# A nanobody against a GntR family transcriptional regulator

The target is a GntR family transcriptional regulator from Jiangellaceae.

Target sequence: MVEITTDDPRPPYVQIADDIRAQIDAGALKAGEKLPSGRELSTRYGVASMTVQRAMQLLRSEGRVVSWQGRGNFIADAGPEDSTDTAARIAWLEQAVRGLTERVDSLDARLGKADRG

Starting nanobody, numbered sequentially along the chain: QVQLQESGGGLVQAGGSLRLSCTASGRLPYNYIVGWFRQAPGKDREFVAAILLAAGITDNAGSVKGRFTISRDNAKNTVYLQMNSLKPEDTAVYYCAAGAPSNSYVLEEYEYWGQGTQVTVSS

The predicted pose of the binder on its target:
Amino acid sequence: MVEITTDDPRPPYVQIADDIRAQIDAGALKAGEKLPSGRELSTRYGVASMTVQRAMQLLRSEGRVVSWQGRGNFIADAGPEDSTDTAARIAWLEQAVRGLTERVDSLDARLGKADRG
Amino acid sequence: QVQLQESGGGLVQAGGSLRLSCTASGRLPYNYIVGWFRQAPGKDREFVAAILLAAGITDNAGSVKGRFTISRDNAKNTVYLQMNSLKPEDTAVYYCAAGAPSNSYVLEEYEYWGQGTQVTVSS
């Protein structure tokens, strides 16, 4: 697993998702393999648990990870390659939208202080 | 509307084997679990085994662990239950079910059910 850094322009949750995706593509994580728990991933990457949850949500939306309640998260088989380019394009657009949303939320927080509590 | 159809049931002597099939009429959502349940005469329907379609991860009831193997062929929309070392207490109607339950044995949370196939194990 790669180290998450602030030198990277990508948000931390994107860095995590990219790292896990790269491990899947390289065959280091195989279909059916169980990912470490969210707590373990938070410790391993040095990030908050919400950041890991965002990364897992992105991977699930891409069909790369599937959850079994009470058992954890698992690497899915038959991922984006069955969908040709369409699933990959959707995942890229969703990632771009999430990145833009974070930037908008950051700007809103700096302009408005109404929700401090 | 997806329909499930079981097949492969029949009469077999104790110690024998059977393979049940469950075929879906269309593609199920990738996050679905397919489970096998059974109901012996005079008893409640009970969990046997389940498989997470997207990852191939399985779960087995303790009473069948080591004897029954659940597997899948996603290209055929089919899930199999290989039953080995069959015992008379395995006699039941076997049902296939599909859904996204909170736990593999929570029958009420499976969305689709087959009609069942009879398995009879004679001594």

All structures and binding outcomes here are computed predictions, not measurements.

## CDR2 and the target's strands

What does A55W do in the binder's CDR2? It is predicted to destabilize the complex severely. A55 only grazes target G32, V66, F74, I75 and D77, and with tryptophan there the nanobody cannot be placed reliably. The large indole ring probably has too little room.

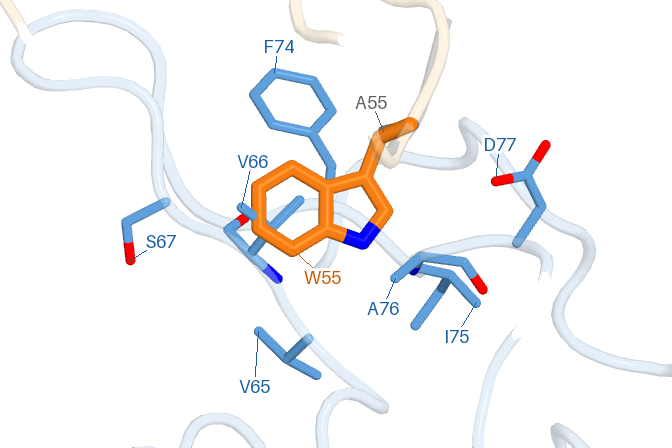
A55W is overlaid on the earlier pose, with the old side chain gray, the new one orange, and target residues including V66, F74, I75 and D77 blue. The close-ups each come from a single predicted structure, whose polar contacts are dashed; the description keeps to bonds found in a majority of the models.

How does the nearby swap I57V fare? The modelled interface improves. Valine rests against target G32, W68 and F74 just as isoleucine does, so the contacts alone do not explain the gain. A side chain shorter by one carbon may fit the aromatic rings more comfortably. This mutant becomes the best design so far.

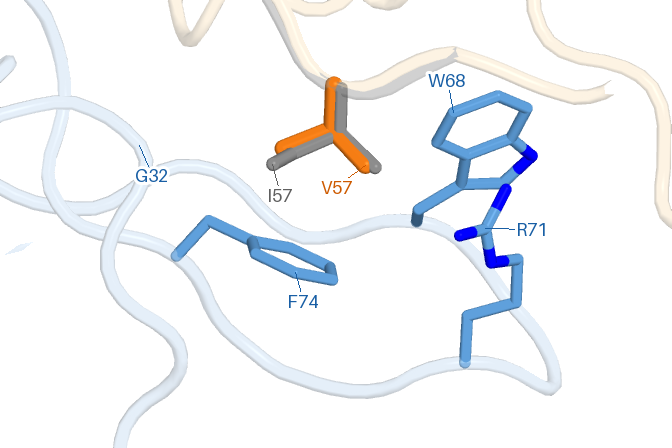
I57V is shown with target G32, W68, R71 and F74, the old binder overlaid on the new pose.

## The binder's loops around target W68 and Q69

With V57 in place, what follows from S102N in CDR3? The mutant is predicted to bind worse. Serine merely brushes target Q69, whereas asparagine lies against it. The closer contact brings no benefit, perhaps because the amide sheds water without gaining a hydrogen bond.

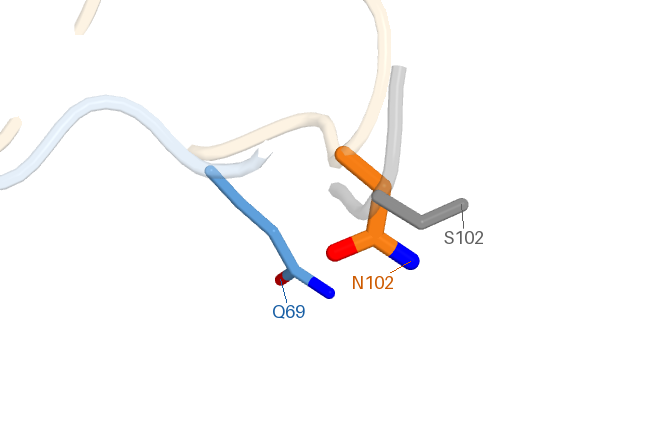
S102N is shown beside target Q69.

What if Y30G, L52K, D59F and S102R are made together? The result is a large predicted loss, with no dependable binding geometry. Beforehand, binder Y30 touches target G63 and A76 and hydrogen-bonds to the G63 backbone. Binder L52 covers target V66 and W68, D59 meets that same tryptophan, and S102 skims target Q69. Removing a ring or putting a charge on a nonpolar patch could each hurt, but no swap is isolated.

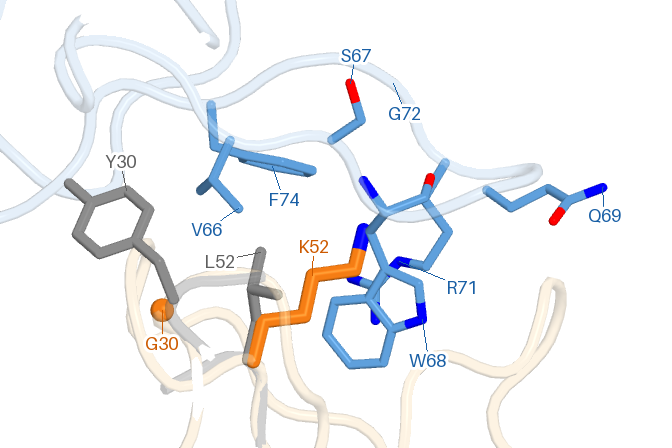
Y30G and L52K are overlaid on the earlier pose, with target residues including V66, W68 and F74.

How does the complex respond to S104P in CDR3? This swap is predicted to stabilize it. Serine hardly reaches target W68, while proline sits against both W68 and R71, plausibly adding nonpolar surface and stiffening the loop. The nanobody shifts: its T58 loses a backbone hydrogen bond to target R71, and its D59 leaves target W68. In the new pose, D59 forms a salt bridge with target R71. S104P joins I57V in the best design so far.

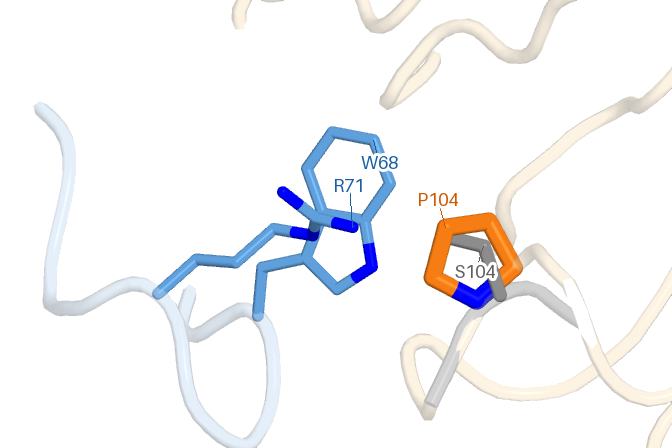
S104P is shown with target W68 and R71.

What comes of combining A50Y, L52Q, D59E and P104I? The modelled interface deteriorates sharply, and no convincing pose remains. Binder A50, L52 and P104 all touch target W68 before the swaps, and D59 pairs with target R71. Added bulk and polarity around the tryptophan may be responsible, though the effects cannot be separated.

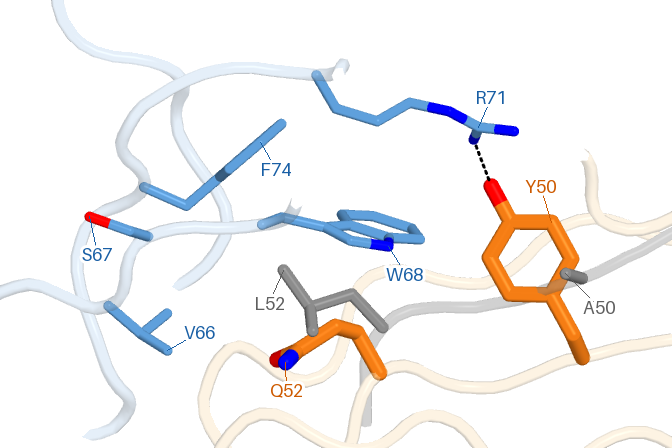
L52Q and A50Y are shown with target V66, S67, W68, R71 and F74.

What is the effect of P101A in CDR3? It is predicted to diminish binding. Proline lies against target S67 and W68, and its backbone hydrogen-bonds to that of target Q69. Alanine keeps no steady contact here, which suggests that, in this version of the binder, the ring helps hold the loop in place.

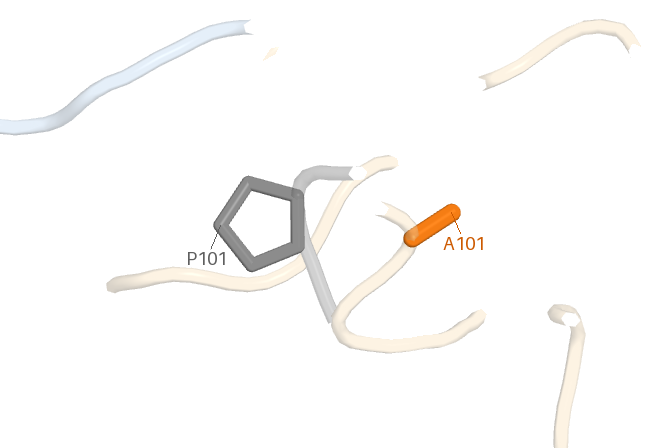
P101A is shown with the old binder overlaid on the new pose and no target residue near enough to draw.

Back in CDR2, how does V57L compare with the best design so far? It is predicted to bind far worse. Leucine still meets target W68 and F74 but trades G32 for R71, and the nanobody moves. Binder R27 gains a salt bridge with target D82, yet P101 loses its hold on target W68 and Q69, and S102 loses its backbone hydrogen bond to target W68. Since valine also beats isoleucine, this site seems to prefer a short side chain branched near the backbone.

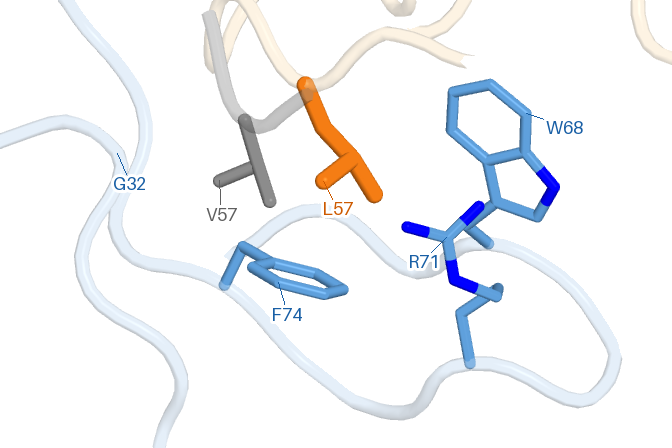
V57L is shown with target G32, W68, R71 and F74.

What happens with I33L, L52P, P101V and S102L in one mutant? A large predicted loss follows, leaving the nanobody's position uncertain. All the replaced residues engage target W68, with I33, L52 and P101 resting on it and S102 making a backbone hydrogen bond. Proline may distort CDR2, but any of the swaps could contribute.

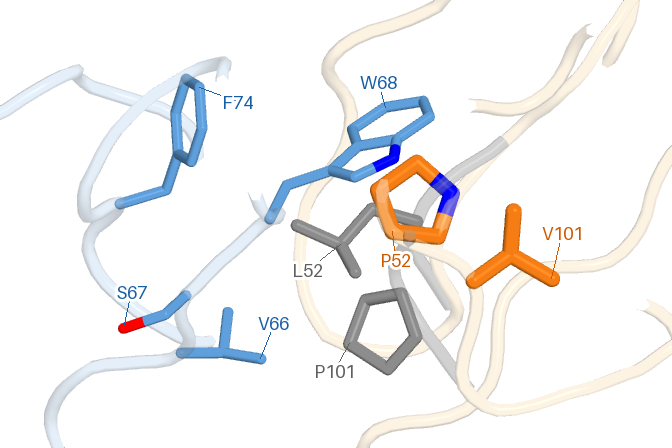
L52P and P101V are overlaid on the earlier pose, with target V66, S67, W68 and F74.

How does A50I, at the start of CDR2, turn out? It is predicted to destabilize the complex greatly. Isoleucine touches target W68 as alanine does, but binder I33 and P101 lose that ring, and Y30 parts from target P80. A side chain this large probably crowds its neighbours off the tryptophan.

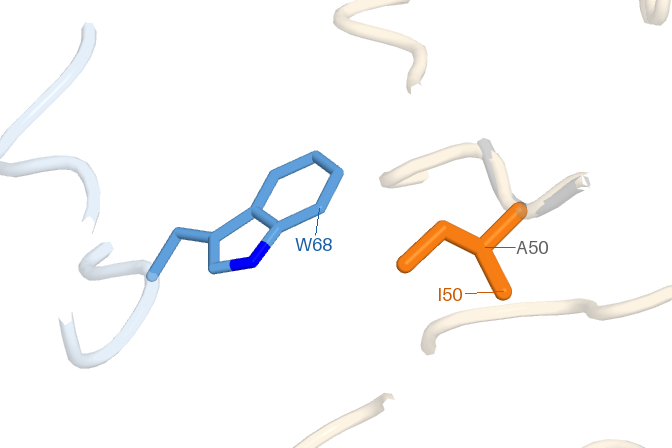
A50I is shown with target W68, the old binder overlaid on the new pose.

And when A50I comes with L52K, P101W and P104R? This mutant is predicted to bind far worse than the best design so far, and no trustworthy arrangement emerges. The original nonpolar side chains all border target W68, and their replacements are bulkier or charged. Binder R104 might also repel target R71. A50I is harmful alone, so the share of the other swaps is unknown.

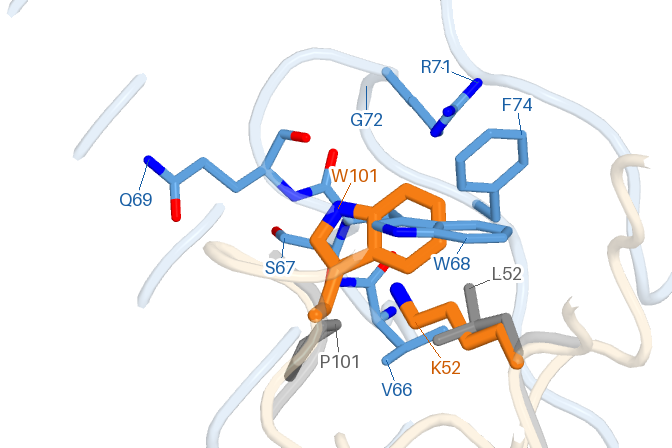
L52K and P101W are overlaid on the earlier pose, with target residues including V66, W68, Q69 and F74.

## The CDR2 tip beside target G32 and D77

What does A54G do to the interface? It brings a large predicted loss. Glycine keeps the backbone hydrogen bond with target D77 but gives up alanine's contact with target V66. Binder V57 also leaves target G32, and P101 leaves target W68, although Y30 reaches target V66 and D59 returns to the tryptophan. The alanine methyl group appears to help seat the loop.

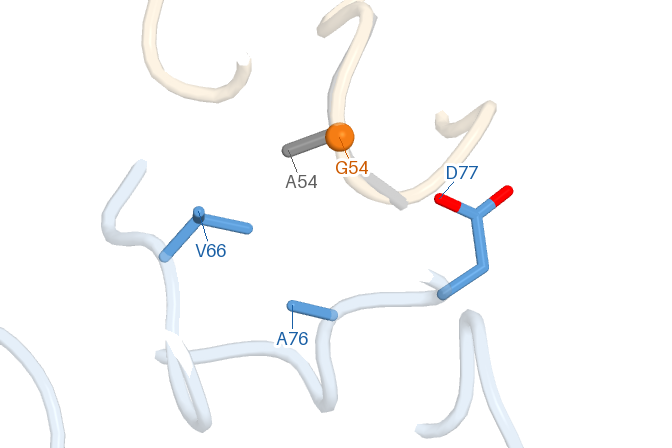
A54G is shown with target V66, A76 and D77.

What about A54H at the same position? The modelled interface deteriorates, though less than with glycine. Again the bond to target D77 survives while this residue's contact with target V66 goes. Binder P101 and S102 also lose their backbone hydrogen bonds to the target. Taken together, these mutants suggest that a small nonpolar side chain fits best.

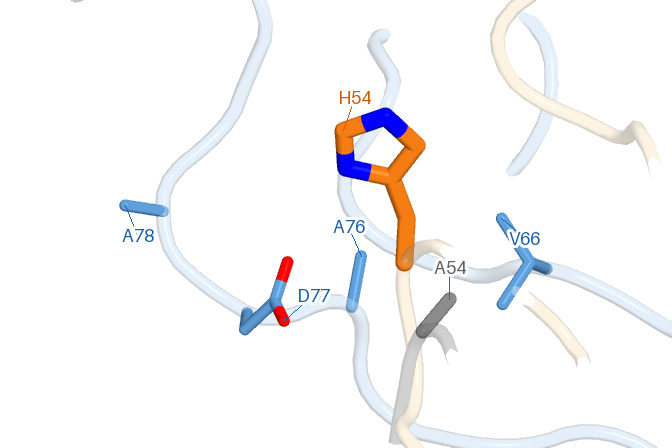
A54H is shown with target V66, A76, D77 and A78.

One residue along, how does A55G fare? It is predicted to diminish binding greatly. Alanine lightly brushes target A31, G32, V66, F74, I75 and D77, whereas glycine stays near only A31 and G32. The pose shifts, bringing binder R27 and Y30 to target A87 and A88 and taking L52 off target W68. Even light contacts, or alanine's less flexible backbone, may matter for positioning.

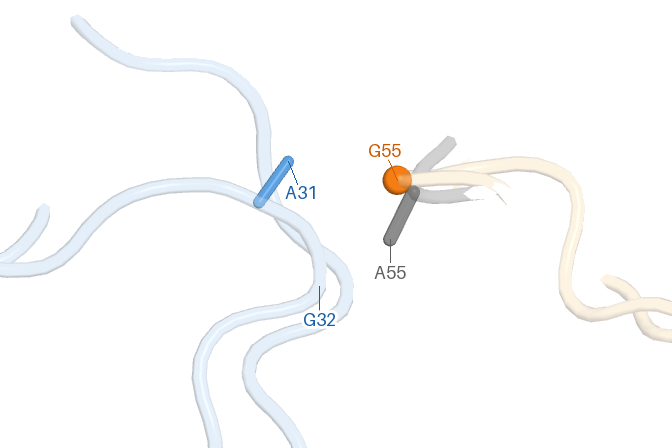
A55G is shown with target A31 and G32, the old binder overlaid on the new pose.

What results from A55P? The mutant is predicted to bind far worse. Proline presses against target A31, G32, F74, I75, A76 and D77, but neighbouring binder A54 loses both its contact with target V66 and its backbone bond to target D77. With tryptophan and glycine also faring badly, the loop tip seems to need alanine's size and backbone geometry.

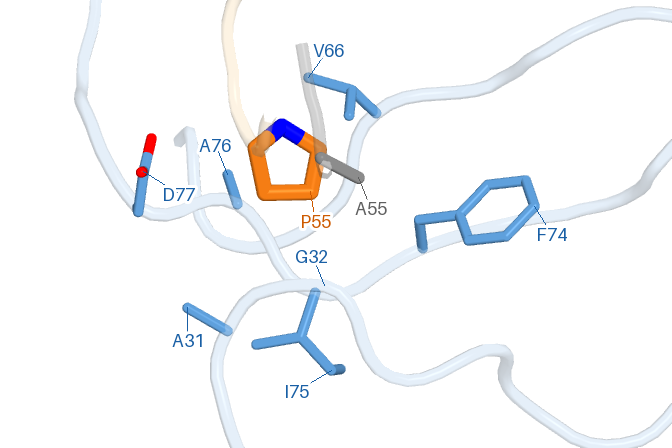
A55P is shown with target residues including A31, G32, F74 and D77.

## The surface from target G63 to R71

What does P104A change in CDR3? It is predicted to destabilize the complex. Alanine keeps target W68 but loses target R71. Binder T58 and D59 recover the contacts they have with serine at 104, while P101 and S102 lose their backbone bonds to target Q69 and W68. Proline thus outperforms both serine and alanine, probably by shaping the loop.

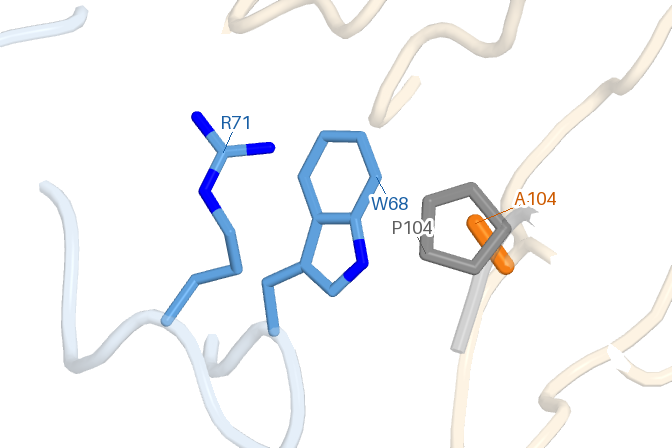
P104A is shown with target W68 and R71.

How do Y30F, A50V, P101A and Y105R perform together? They are predicted to boost binding. In CDR1, Y30 hydrogen-bonds to the backbone of target R60 and touches target G63 and P80. Lacking the hydroxyl, F30 instead settles against target G63, V65, V66 and A76. Binder V50 stays on target W68. A101 loses target S67 but keeps W68 and the backbone bond to Q69, unlike the lone P101A mutant. Binder Y105 only skims target R71, and R105 has no lasting contact.

The phenyl ring's nonpolar surroundings are a plausible source of the gain, but no single swap can be credited. All four are carried into the best design so far.

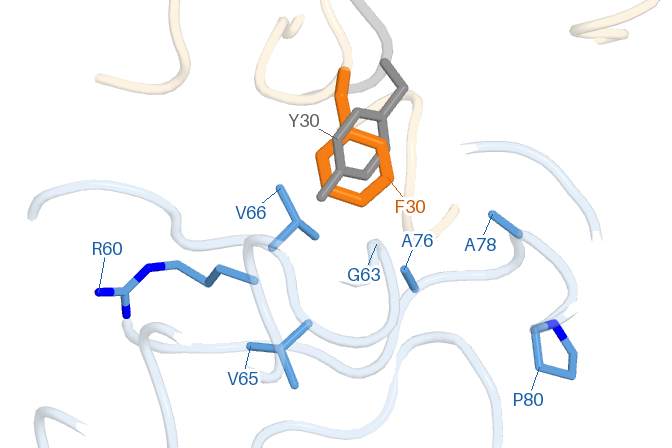
Y30F is shown with target residues including R60, G63, V65, V66, A76 and P80.

From there, what do F30W, I33W, V50W and L52I produce? The modelled interface deteriorates drastically, with no reliable placement of the nanobody. Binder I33, V50 and L52 already surround target W68, and F30 occupies the patch by target V65. The added tryptophans probably overfill these spaces, though the altered branching at 52 may also matter. These swaps are dropped.

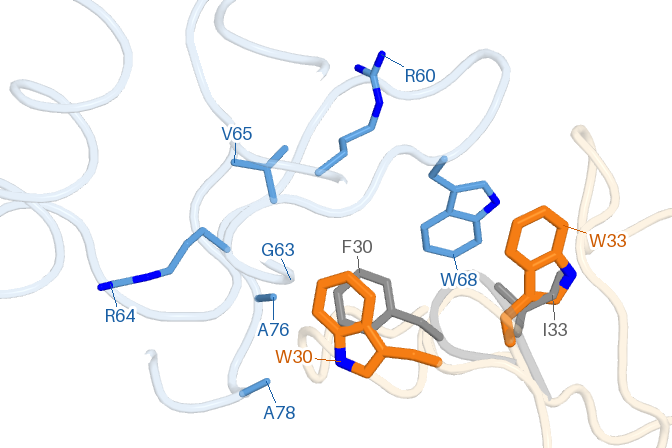
F30W and I33W are overlaid on the earlier pose, with target residues including G63, V65, W68 and A76.

## The whole interface

The best design overall carries Y30F, A50V, I57V, P101A, S104P and Y105R, and is predicted to bind far better than the starting nanobody.

Final sequence: QVQLQESGGGLVQAGGSLRLSCTASGRLPFNYIVGWFRQAPGKDREFVAVILLAAGVTDNAGSVKGRFTISRDNAKNTVYLQMNSLKPEDTAVYYCAAGAASNPRVLEEYEYWGQGTQVTVSS

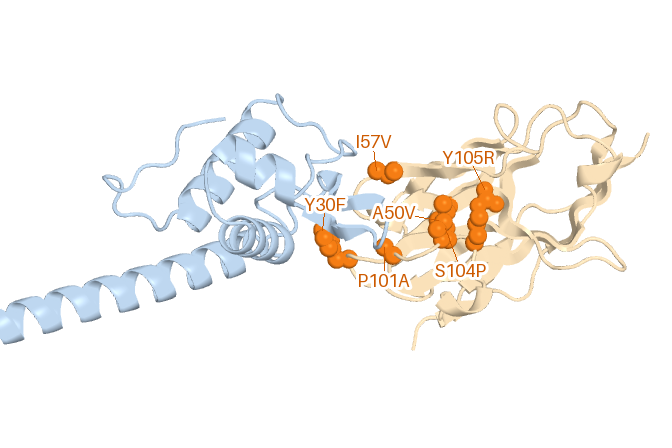
The final complex is shown with the target pale blue, the binder pale orange, and side chains that differ from the start as orange spheres.

The predictions favor a binder that surrounds target W68 with closely fitted nonpolar side chains, here I33, V50, L52, V57, A101 and P104. Binder L52 extends this patch to target V66 and F74. Single swaps support valine at 57 and proline at 104, whereas V50, A101 and the phenyl ring at 30, beside target V65 and A76, are supported only as part of a combination.

At the CDR2 tip, the predictions favor alanine at both 54 and 55, whose backbones hydrogen-bond to target D77 and G32 in the final model. Binder A101 and S102 add backbone bonds to target Q69 and W68, and binder D59 and R72 form salt bridges with target R71 and D77.

The predictions disfavor glycine or bulky residues at 54 and 55, proline at 55, isoleucine at 50, leucine at 57 and asparagine at 102, along with combinations that crowd target W68 or bring new charge against it. Closer contact at one position tends not to pay when it costs other residues their backbone hydrogen bonds or their place on that ring.